# Shaping a minibinder against ferredoxin:thioredoxin reductase

The surface our binder covered centred on a target loop, with exposed backbone and a run of proline, cysteine, phenylalanine and methionine. Beside it lay a helix and the target's amino terminus, with charged residues around the rim. The target was ferredoxin:thioredoxin reductase from Campylobacterota, possibly a single domain of it. Every structure and outcome here was computed, and none was tested experimentally.

Target sequence: MPQIDMSSDEFLAELEKTKKFTDKVCKQFGWVYNPNDDVNEGVLMGLARNKMLYGKRWCPCFMVIEDENGKHKSADDRICPCKPAIEKEIPEDGKCHCGIFCTPEYAASHDH

Starting binder, 82 residues: SPENIVNQLEYFLPEQYPFILAGGFSAKEARELIERQREDVIEAVKERAKSKKEREKYIKKVEDVIEEFKKKLEKAMGESLN

Folding the sequences together gives this model.
């Protein structure tokens, strides 16, 4: 099983790039981060791990399935920000299923 | 192979889900996520199995792995995930 050293310089560099990516997503869609930083950190690390392992920031809530040729098999609508989050979860529930992206209203009402 | 799918799942669940779910998923959210993952993995087994017997064998193994994980998570959360 492939593993990633999450203390390595390579992982930390990807984590930084991933944070910049999610910052842009928030700006483009008018979203904010979850007020719970543990949620945000967990999702960011999962996205960075998926980028390094599989070449794309697949939603970390789902296993990326590899075929026998080493190519991964995941639906394109699960690349962050995933299509279910954009079209349904955030508009209807105020946050995506992994929790990192929220409407400002949701975040304000769940900030201590 | 379908065995490889089960091996990937056995690695994924203890490595990824506790990490993600520590962010405060409700029981409803956790249940929905696990169900979507179960459906994906079962589909992958069906795509790779070469016989009905092999398919049934490895679908059962997937369901057992997921059910065992659900029980551990239910105990940690104090709520049912069914």
């Amino acid at each position: 099983m492939p593993q990633i050293d999450m203390s390595s310089d390579e992982f930390l560099a990807e984590l930084e790039k991933t944070k910049k990516f999610t910052d842009k997503v928030c700006k483009q869609f008018g979203w904010v981060y979850n007020p719970n930083d543990d949620v945000n950190e967990g999702v960011l690390m999962g996205l960075a791990r998926n980028k390094m392992l599989y070449g794309k920031r697949w939603c970390p809530c789902f296993m990326v399935i590899e075929d026998e040729n080493g190519k991964h098999k995941s639906a394109d609508d699960r690349i962050c920000p995933c299509k279910p989050a954009i079209e349904k979860e955030i508009p209807e529930d105020g946050k995506c299923h992994c929790g990192i992206f929220c409407t400002p209203e949701y975040a304000a009402s769940h900030d201590h | 192979s379908p065995e490889n799918i089960v091996n990937q799942l056995e690695y994924f669940l203890p490595e990824q889900y506790p990490f993600i779910l520590a962010g405060g998923f409700s029981a409803k959210e956790a249940r929905e996520l696990i169900e979507r993952q179960r459906e994906d993995v079962i589909e992958a087994v069906k795509e790779r199995a070469k016989s009905k017997k092999e398919r049934e064998k490895y679908i059962k193994k997937v369901e057992d792995v997921i059910e065992e994980f659900k029980k551990k998570l239910e105990k940690a959360m104090g709520e049912s995930l069914n």

The binder's first helix laid Phe12 against target Phe62 and Met63. Its second helix gripped the same loop through Leu33 and Gln37, while its Asp40 paired with target Arg78. A script chose the replacements, and each trial was compared with the parent, the best design up to that point.

## Trial 1

With p.Ala22Arg, predicted binding held about steady. Alanine, on the first helix, had no consistent partner; arginine reached target Asp38, but without evident benefit, and the parent stayed.

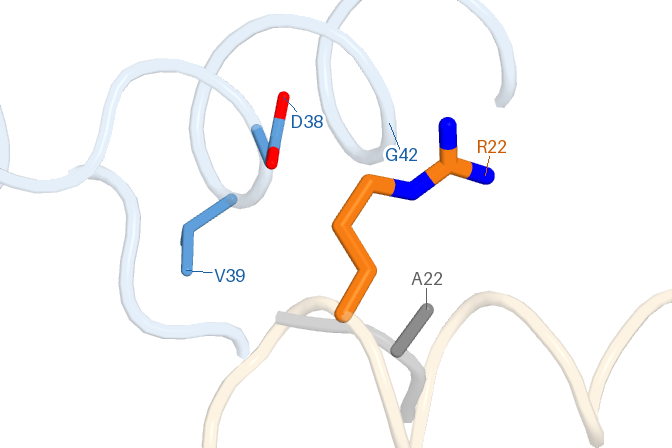
Here is p.Ala22Arg, old side chain gray and new orange, with target Asp38, Val39 and Gly42 in blue. The close-ups each come from a single predicted structure, whose polar contacts are dashed; only those that persist from model to model count as bonds in the text.

## Trial 2

If p.Asn7Tyr + p.Tyr17His + p.Ile20Tyr were made, the prediction ran, binding would probably be little changed. Binder Tyr17 had touched target Cys61, and Ile20 target Pro60, while Asn7 had no stable contact. The variant could not be placed reliably, so this tie said little, and it was set aside.

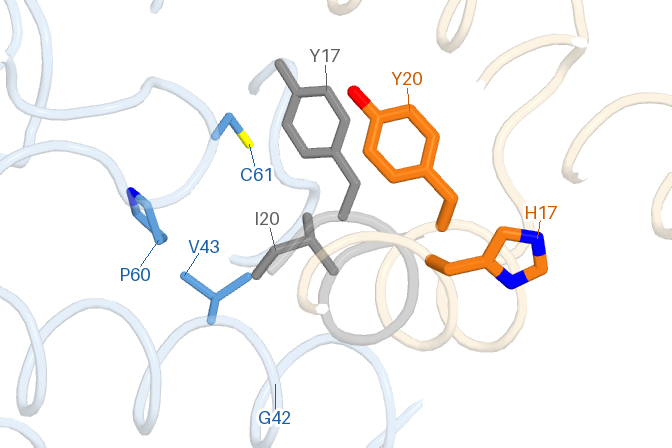
Overlaid on the parent's pose, p.Ile20Tyr + p.Tyr17His appear with target Pro60 and Cys61.

## Trial 3

When introduced, p.Gln8Met + p.Arg36Trp + p.Arg48Lys impaired predicted binding and were dropped. The original residues had met target Met63, Phe62 and Glu89, and the Glu66 backbone. Tryptophan could not preserve arginine's salt bridge to target Glu89, but an uncertain pose left the cause open.

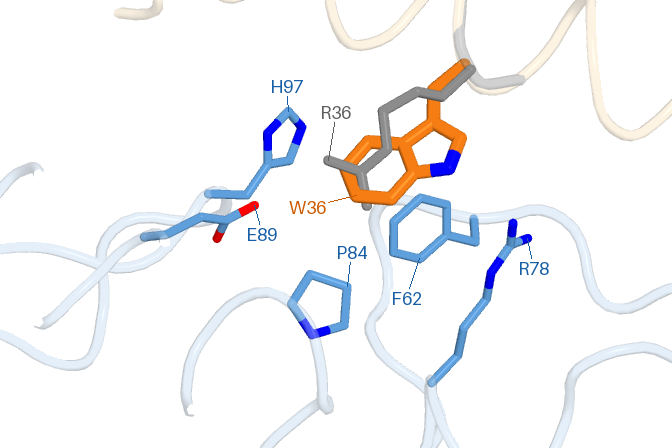
We see p.Arg36Trp among target Phe62, Arg78 and Glu89.

## Trial 4

Were the binder to take on p.Tyr11Phe + p.Glu15Tyr + p.Gln37Asn, the expected result was improved binding, and this became the parent. Binder position 11 exchanged a hydrogen bond to target Arg49 for broader packing on Met1, Pro2, Gln3 and Leu53. Where glutamate had been idle, Tyr15 lay against target Met6, Gly46, Arg49 and Pro60, hydrogen-bonding to the Gly46 backbone. On the second helix, Asn37 bonded to the backbone of target Cys61 as well as Met63. Aromatic burial and a better-fitting amide were both plausible contributors.

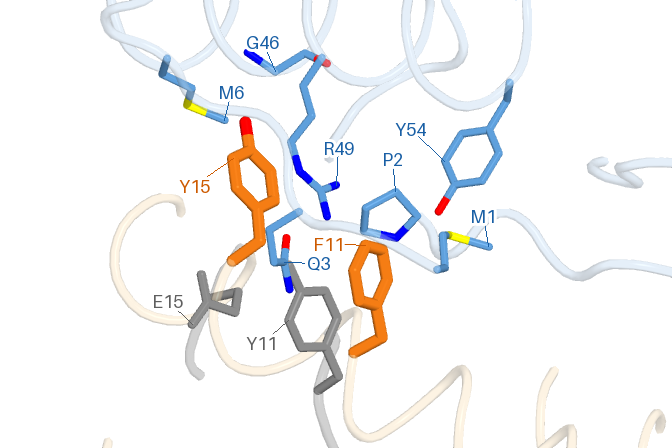
Target Met1, Pro2, Gly46 and Arg49 accompany p.Tyr11Phe + p.Glu15Tyr.

## Trial 5

In silico, the affinity of p.Asn37Met + p.Asp40Arg + p.Arg48Lys declined sharply against the parent, which stayed. No dependable pose emerged. Methionine lacked the amide that had bonded to the target loop, and arginine put a positive charge where aspartate had paired with target Arg78; either might have hurt.

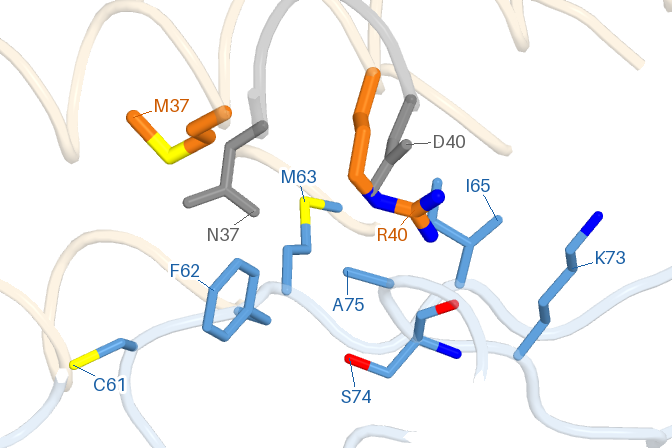
This view shows p.Asp40Arg + p.Asn37Met with target Cys61, Met63 and Lys73.

## Trial 6

Compared with the parent, p.Phe11Trp + p.Phe12Tyr + p.Arg36Phe produced much looser predicted binding and were discarded. Binder Phe11 had covered the target's amino terminus, and the other two had rested on target Phe62. Bulkier rings may have crowded these sites, though the variant's placement was unresolved.

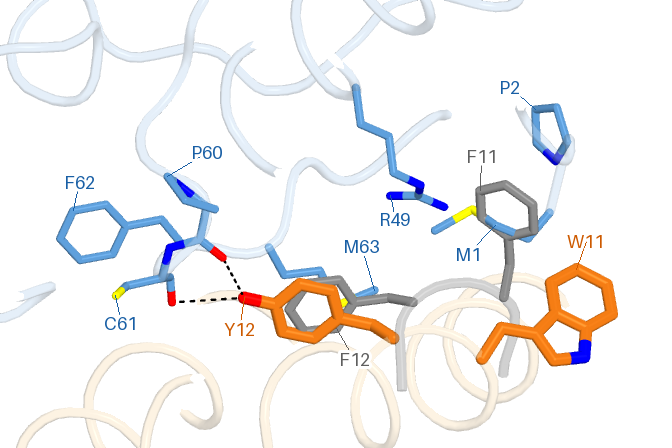
Here p.Phe11Trp + p.Phe12Tyr appear with target Met1, Phe62 and Met63.

## Trial 7

With p.Phe19Val, predicted binding weakened, so phenylalanine remained. Its ring had spanned target Gly42, Val43, Pro60 and Cys61, linking helix and loop. The new pose was uncertain, but valine was probably too short to cover that surface.

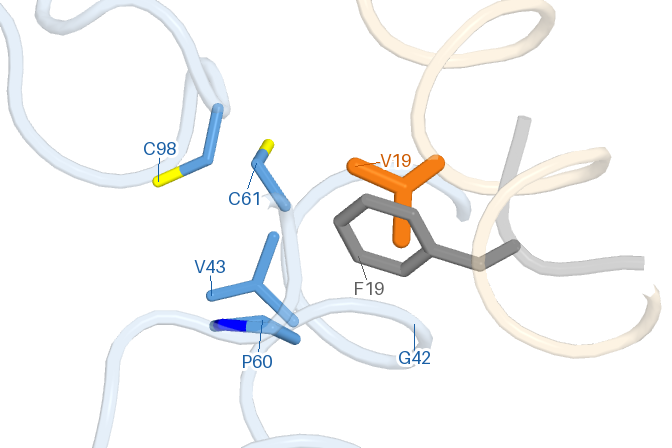
Target Gly42, Val43, Pro60 and Cys61 frame p.Phe19Val.

## Trial 8

Had p.Phe11Glu + p.Tyr15Leu + p.Glu67Arg been adopted, predicted binding would have been compromised. Binder Glu11 retained only target Met1, and Leu15 merely grazed target Arg49. Position 67, on the binder's third helix, had no lasting contact either way, making the lost rings the likelier cause.

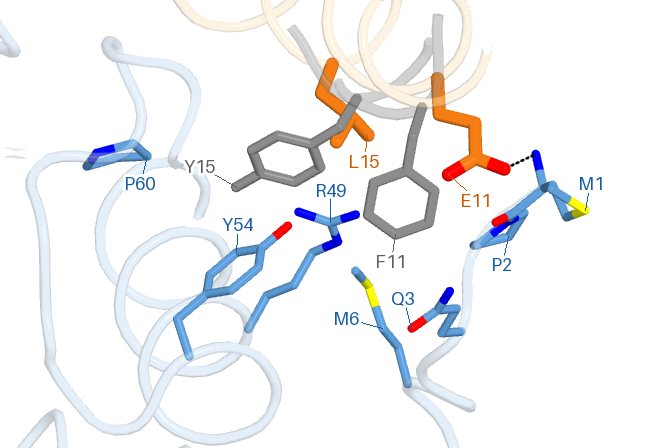
We see p.Phe11Glu + p.Tyr15Leu with target Met1, Met6 and Arg49.

## Trial 9

Once introduced, p.Phe19Val + p.Leu33Phe + p.Arg36Asp severely impaired modelled binding and were rejected. Besides removing the ring at binder position 19, they altered two second-helix residues that had leaned on target Phe62. Without a trustworthy pose, the damage could not be apportioned.

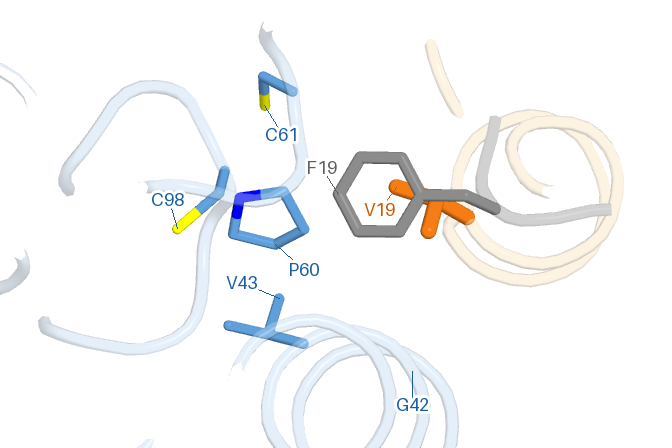
Laid onto the parent's pose, p.Phe19Val appears with target Gly42, Val43 and Pro60.

## Trial 10

When the current parent took on p.Ala22Arg, the result was improved predicted binding, and the replacement was carried forward. Both side chains only brushed target Asp38 and Val39, so the contacts did not explain the gain. Recall that the same replacement had been neutral in the starting binder.

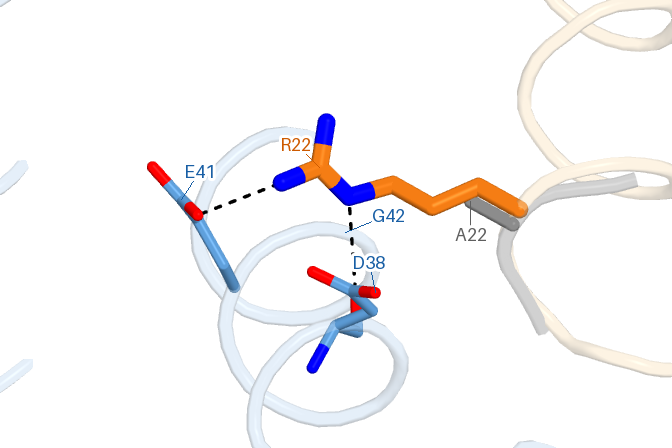
Here p.Ala22Arg appears beside target Asp38, Glu41 and Gly42.

## Trial 11

In silico, the affinity of p.Gln8Lys + p.Pro14Ala + p.Gln16Phe improved greatly, giving a new parent. Phe16 settled against target Cys61, which glutamine had scarcely reached. Lys8 gave up a hydrogen bond to the target's Glu66 backbone, and Ala14 just touched target Gln3, where proline had made no regular contact. Removing a proline may have steadied the first helix, and the ring may have added burial, but neither was tested alone.

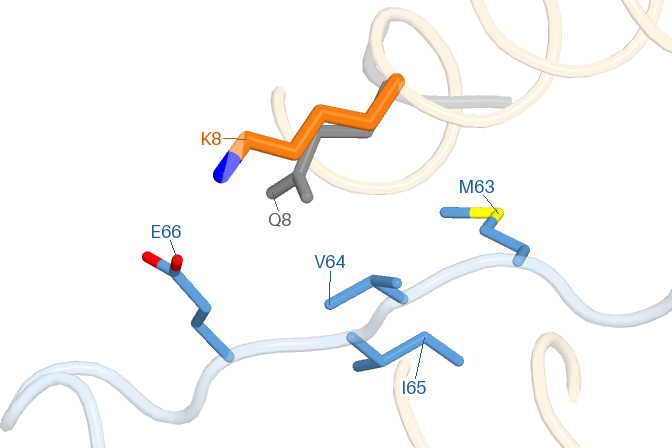
Target Met63, Ile65 and Glu66 accompany p.Gln8Lys.

## Trial 12

Against that parent, p.Lys8Gln + p.Tyr15Val + p.Arg22Ala produced far looser computed binding and were dropped. Binder Arg22 had by now formed a salt bridge with target Glu41, which alanine lost. Val15 kept target Arg49 but lost Gly46, while binder position 8 stayed marginal. Shortening the side chains at 15 and 22 seemed the likelier problem.

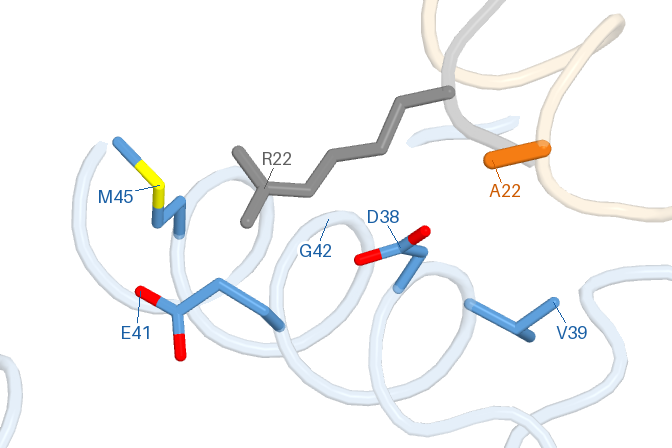
This view shows p.Arg22Ala with target Asp38, Val39 and Glu41.

## Trial 13

With p.Phe11Asn + p.Phe12Ile + p.Tyr15Asp, predicted binding weakened drastically, and the parent stood. These rings had covered the target's amino terminus, central loop and helix. Smaller, mostly polar substitutes presumably could not do so, although no reliable arrangement emerged to confirm it.

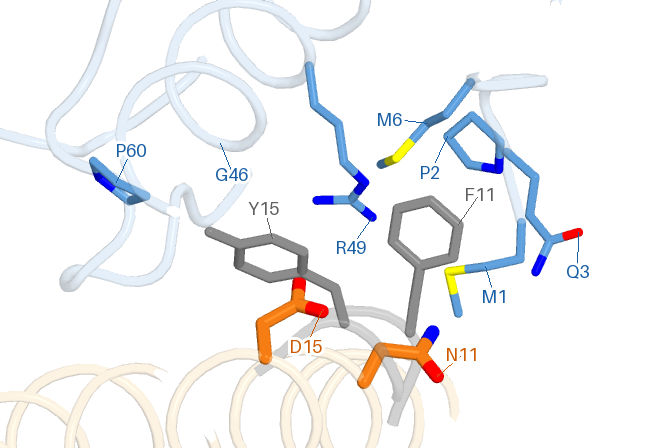
We see p.Phe11Asn + p.Tyr15Asp with target Pro2, Gly46 and Arg49.

## Trial 14

If p.Leu9His + p.Phe11Met + p.Asn37Leu had been kept, binding would, by prediction, have been badly compromised. His9 still met target Met63, but Met11 only skimmed target Pro2 and Gln3. Leu37 touched target Met63 without asparagine's hydrogen bonds, suggesting that similar size was no substitute for polar atoms.

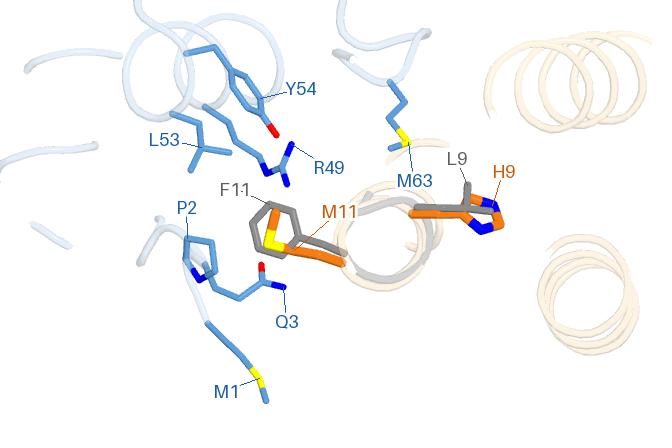
Target Pro2, Gln3 and Met63 accompany p.Phe11Met + p.Leu9His.

## Trial 15

When introduced, p.Arg48Leu had little effect on predicted binding and was not retained. This second-helix position lost its hydrogen bond to the target's Glu66 backbone, and binder Arg22 lost its salt bridge to target Glu41. Apparently neither rim contact was essential.

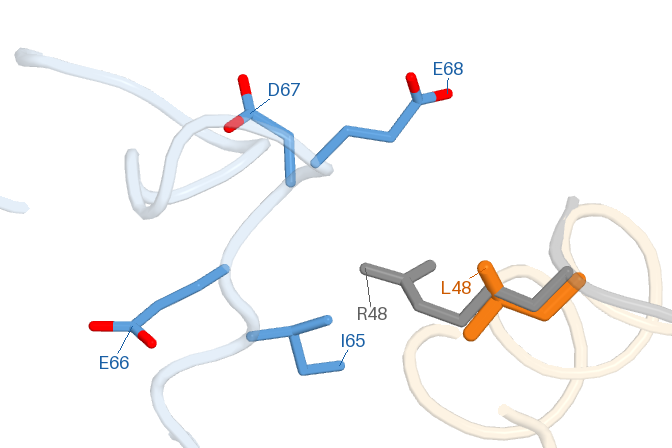
Here p.Arg48Leu appears near target Glu66, Asp67 and Glu68.

## Trial 16

Were the binder to take on p.Phe11Glu + p.Arg22Lys + p.Arg48Met, the expected result was weaker binding, so the parent stayed. Glu11 hardly engaged the target's amino terminus, Lys22 lost target Glu41, and Met48 traded the bond to target Glu66 for packing on Asp67. Given the previous trial, putting a charge in place of binder Phe11 was the leading suspect.

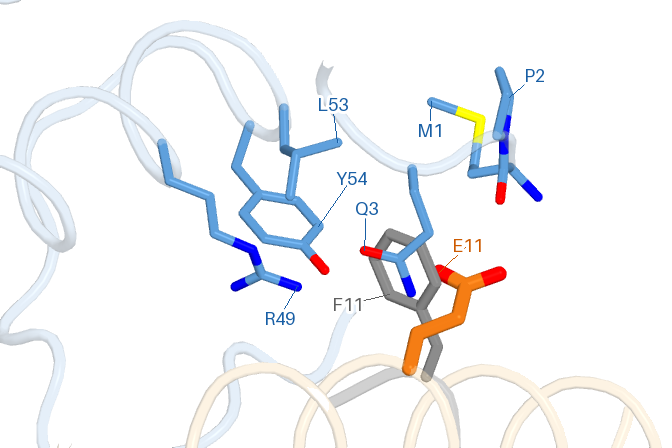
Target Met1, Gln3, Arg49 and Leu53 frame p.Phe11Glu.

## Trial 17

In silico, the affinity of p.Ile5Leu was on par with the parent, which remained. Both isomers, early in the first helix, made only glancing contact with target Met63 and Ile65, so their shape probably mattered little.

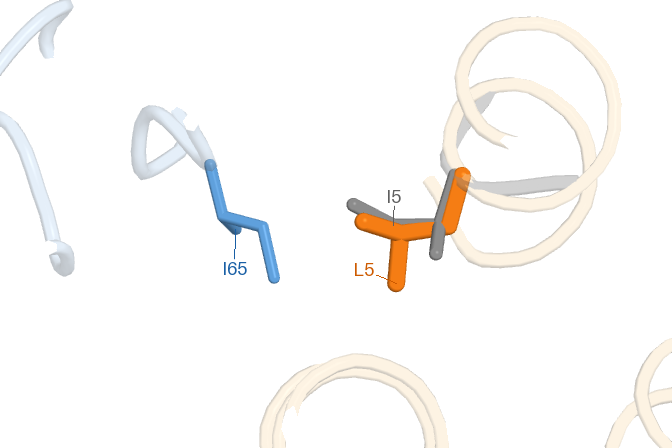
We see p.Ile5Leu beside target Ile65.

## Trial 18

Compared with the parent, p.Phe11Tyr produced roughly equivalent predicted binding and was not adopted. Tyrosine still covered target Met1, Pro2 and Gln3, losing Leu53 but hydrogen-bonding to the Pro2 backbone. Either ring seemed to serve, hinting that the gain in trial 4 owed more to the other replacements.

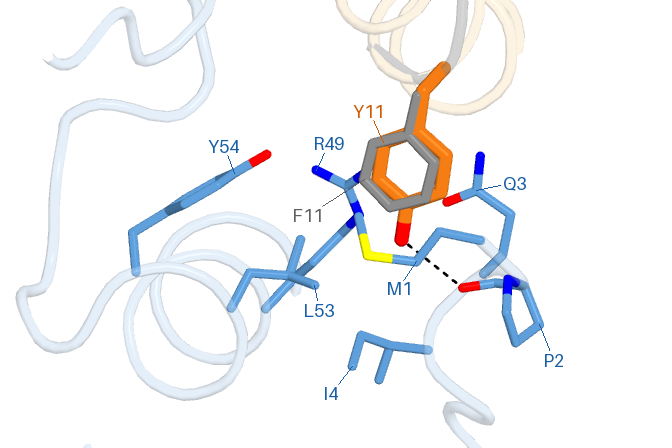
This view shows p.Phe11Tyr with target Met1, Pro2, Gln3 and Leu53.

## Trial 19

With p.Phe19Arg + p.Leu33Met + p.Asp40Arg, predicted binding weakened greatly, and the parent stood. Arg19 bonded to the target's Cys98 backbone but abandoned Val43, Pro60 and Cys61. Met33 exchanged target Phe62 for His97, and Arg40 found new backbone partners but forfeited the salt bridge to target Arg78. New hydrogen bonds apparently could not repay the lost packing and charge pairing.

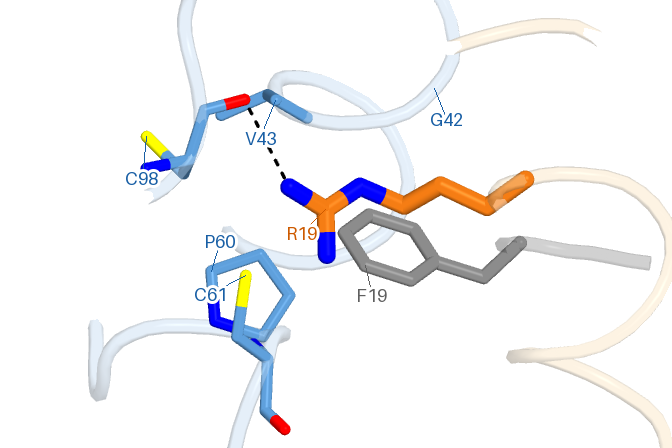
Target Gly42, Pro60, Cys61 and Cys98 surround p.Phe19Arg.

## What the predictions favored

The best design came from trial 11 and far surpassed the start in predicted binding. It carried p.Gln8Lys + p.Tyr11Phe + p.Pro14Ala + p.Glu15Tyr + p.Gln16Phe + p.Ala22Arg + p.Gln37Asn.

Final sequence: SPENIVNKLEFFLAYFYPFILRGGFSAKEARELIERNREDVIEAVKERAKSKKEREKYIKKVEDVIEEFKKKLEKAMGESLN

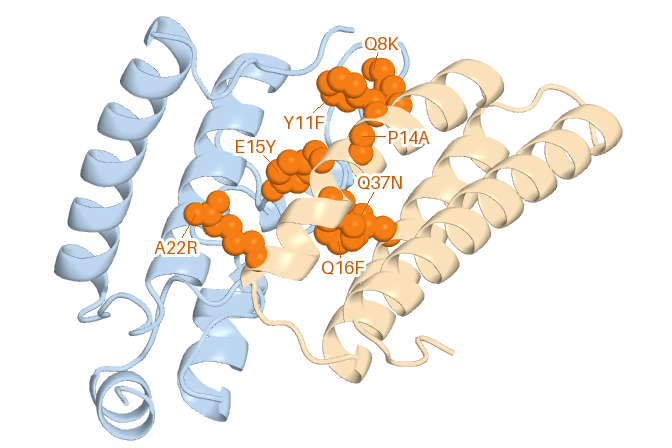
The whole final complex shows the target in pale blue, the binder in pale orange and the replaced side chains as orange spheres.

The predictions favored an aromatic face on the binder's first helix: phenylalanine or tyrosine at 11 for the target's amino terminus, Phe12 for target Phe62 and Met63, Tyr15 for target Gly46 and Arg49, Phe16 for target Cys61, and Phe19 between the target's helix and loop. Of these, only positions 11 and 19 were tested alone.

On the second helix, they favored hydrophobic Leu33 against the target loop, a short amide at 37 to bond with that loop's backbone, and an acid at 40 facing target Arg78, all inferred from grouped replacements. Binder Arg22 helped in one setting only, while positions 5 and 48 tolerated leucine. What the predictions argued against was trading the central rings for small or charged side chains, making position 37 hydrophobic, or reversing the charge at 40.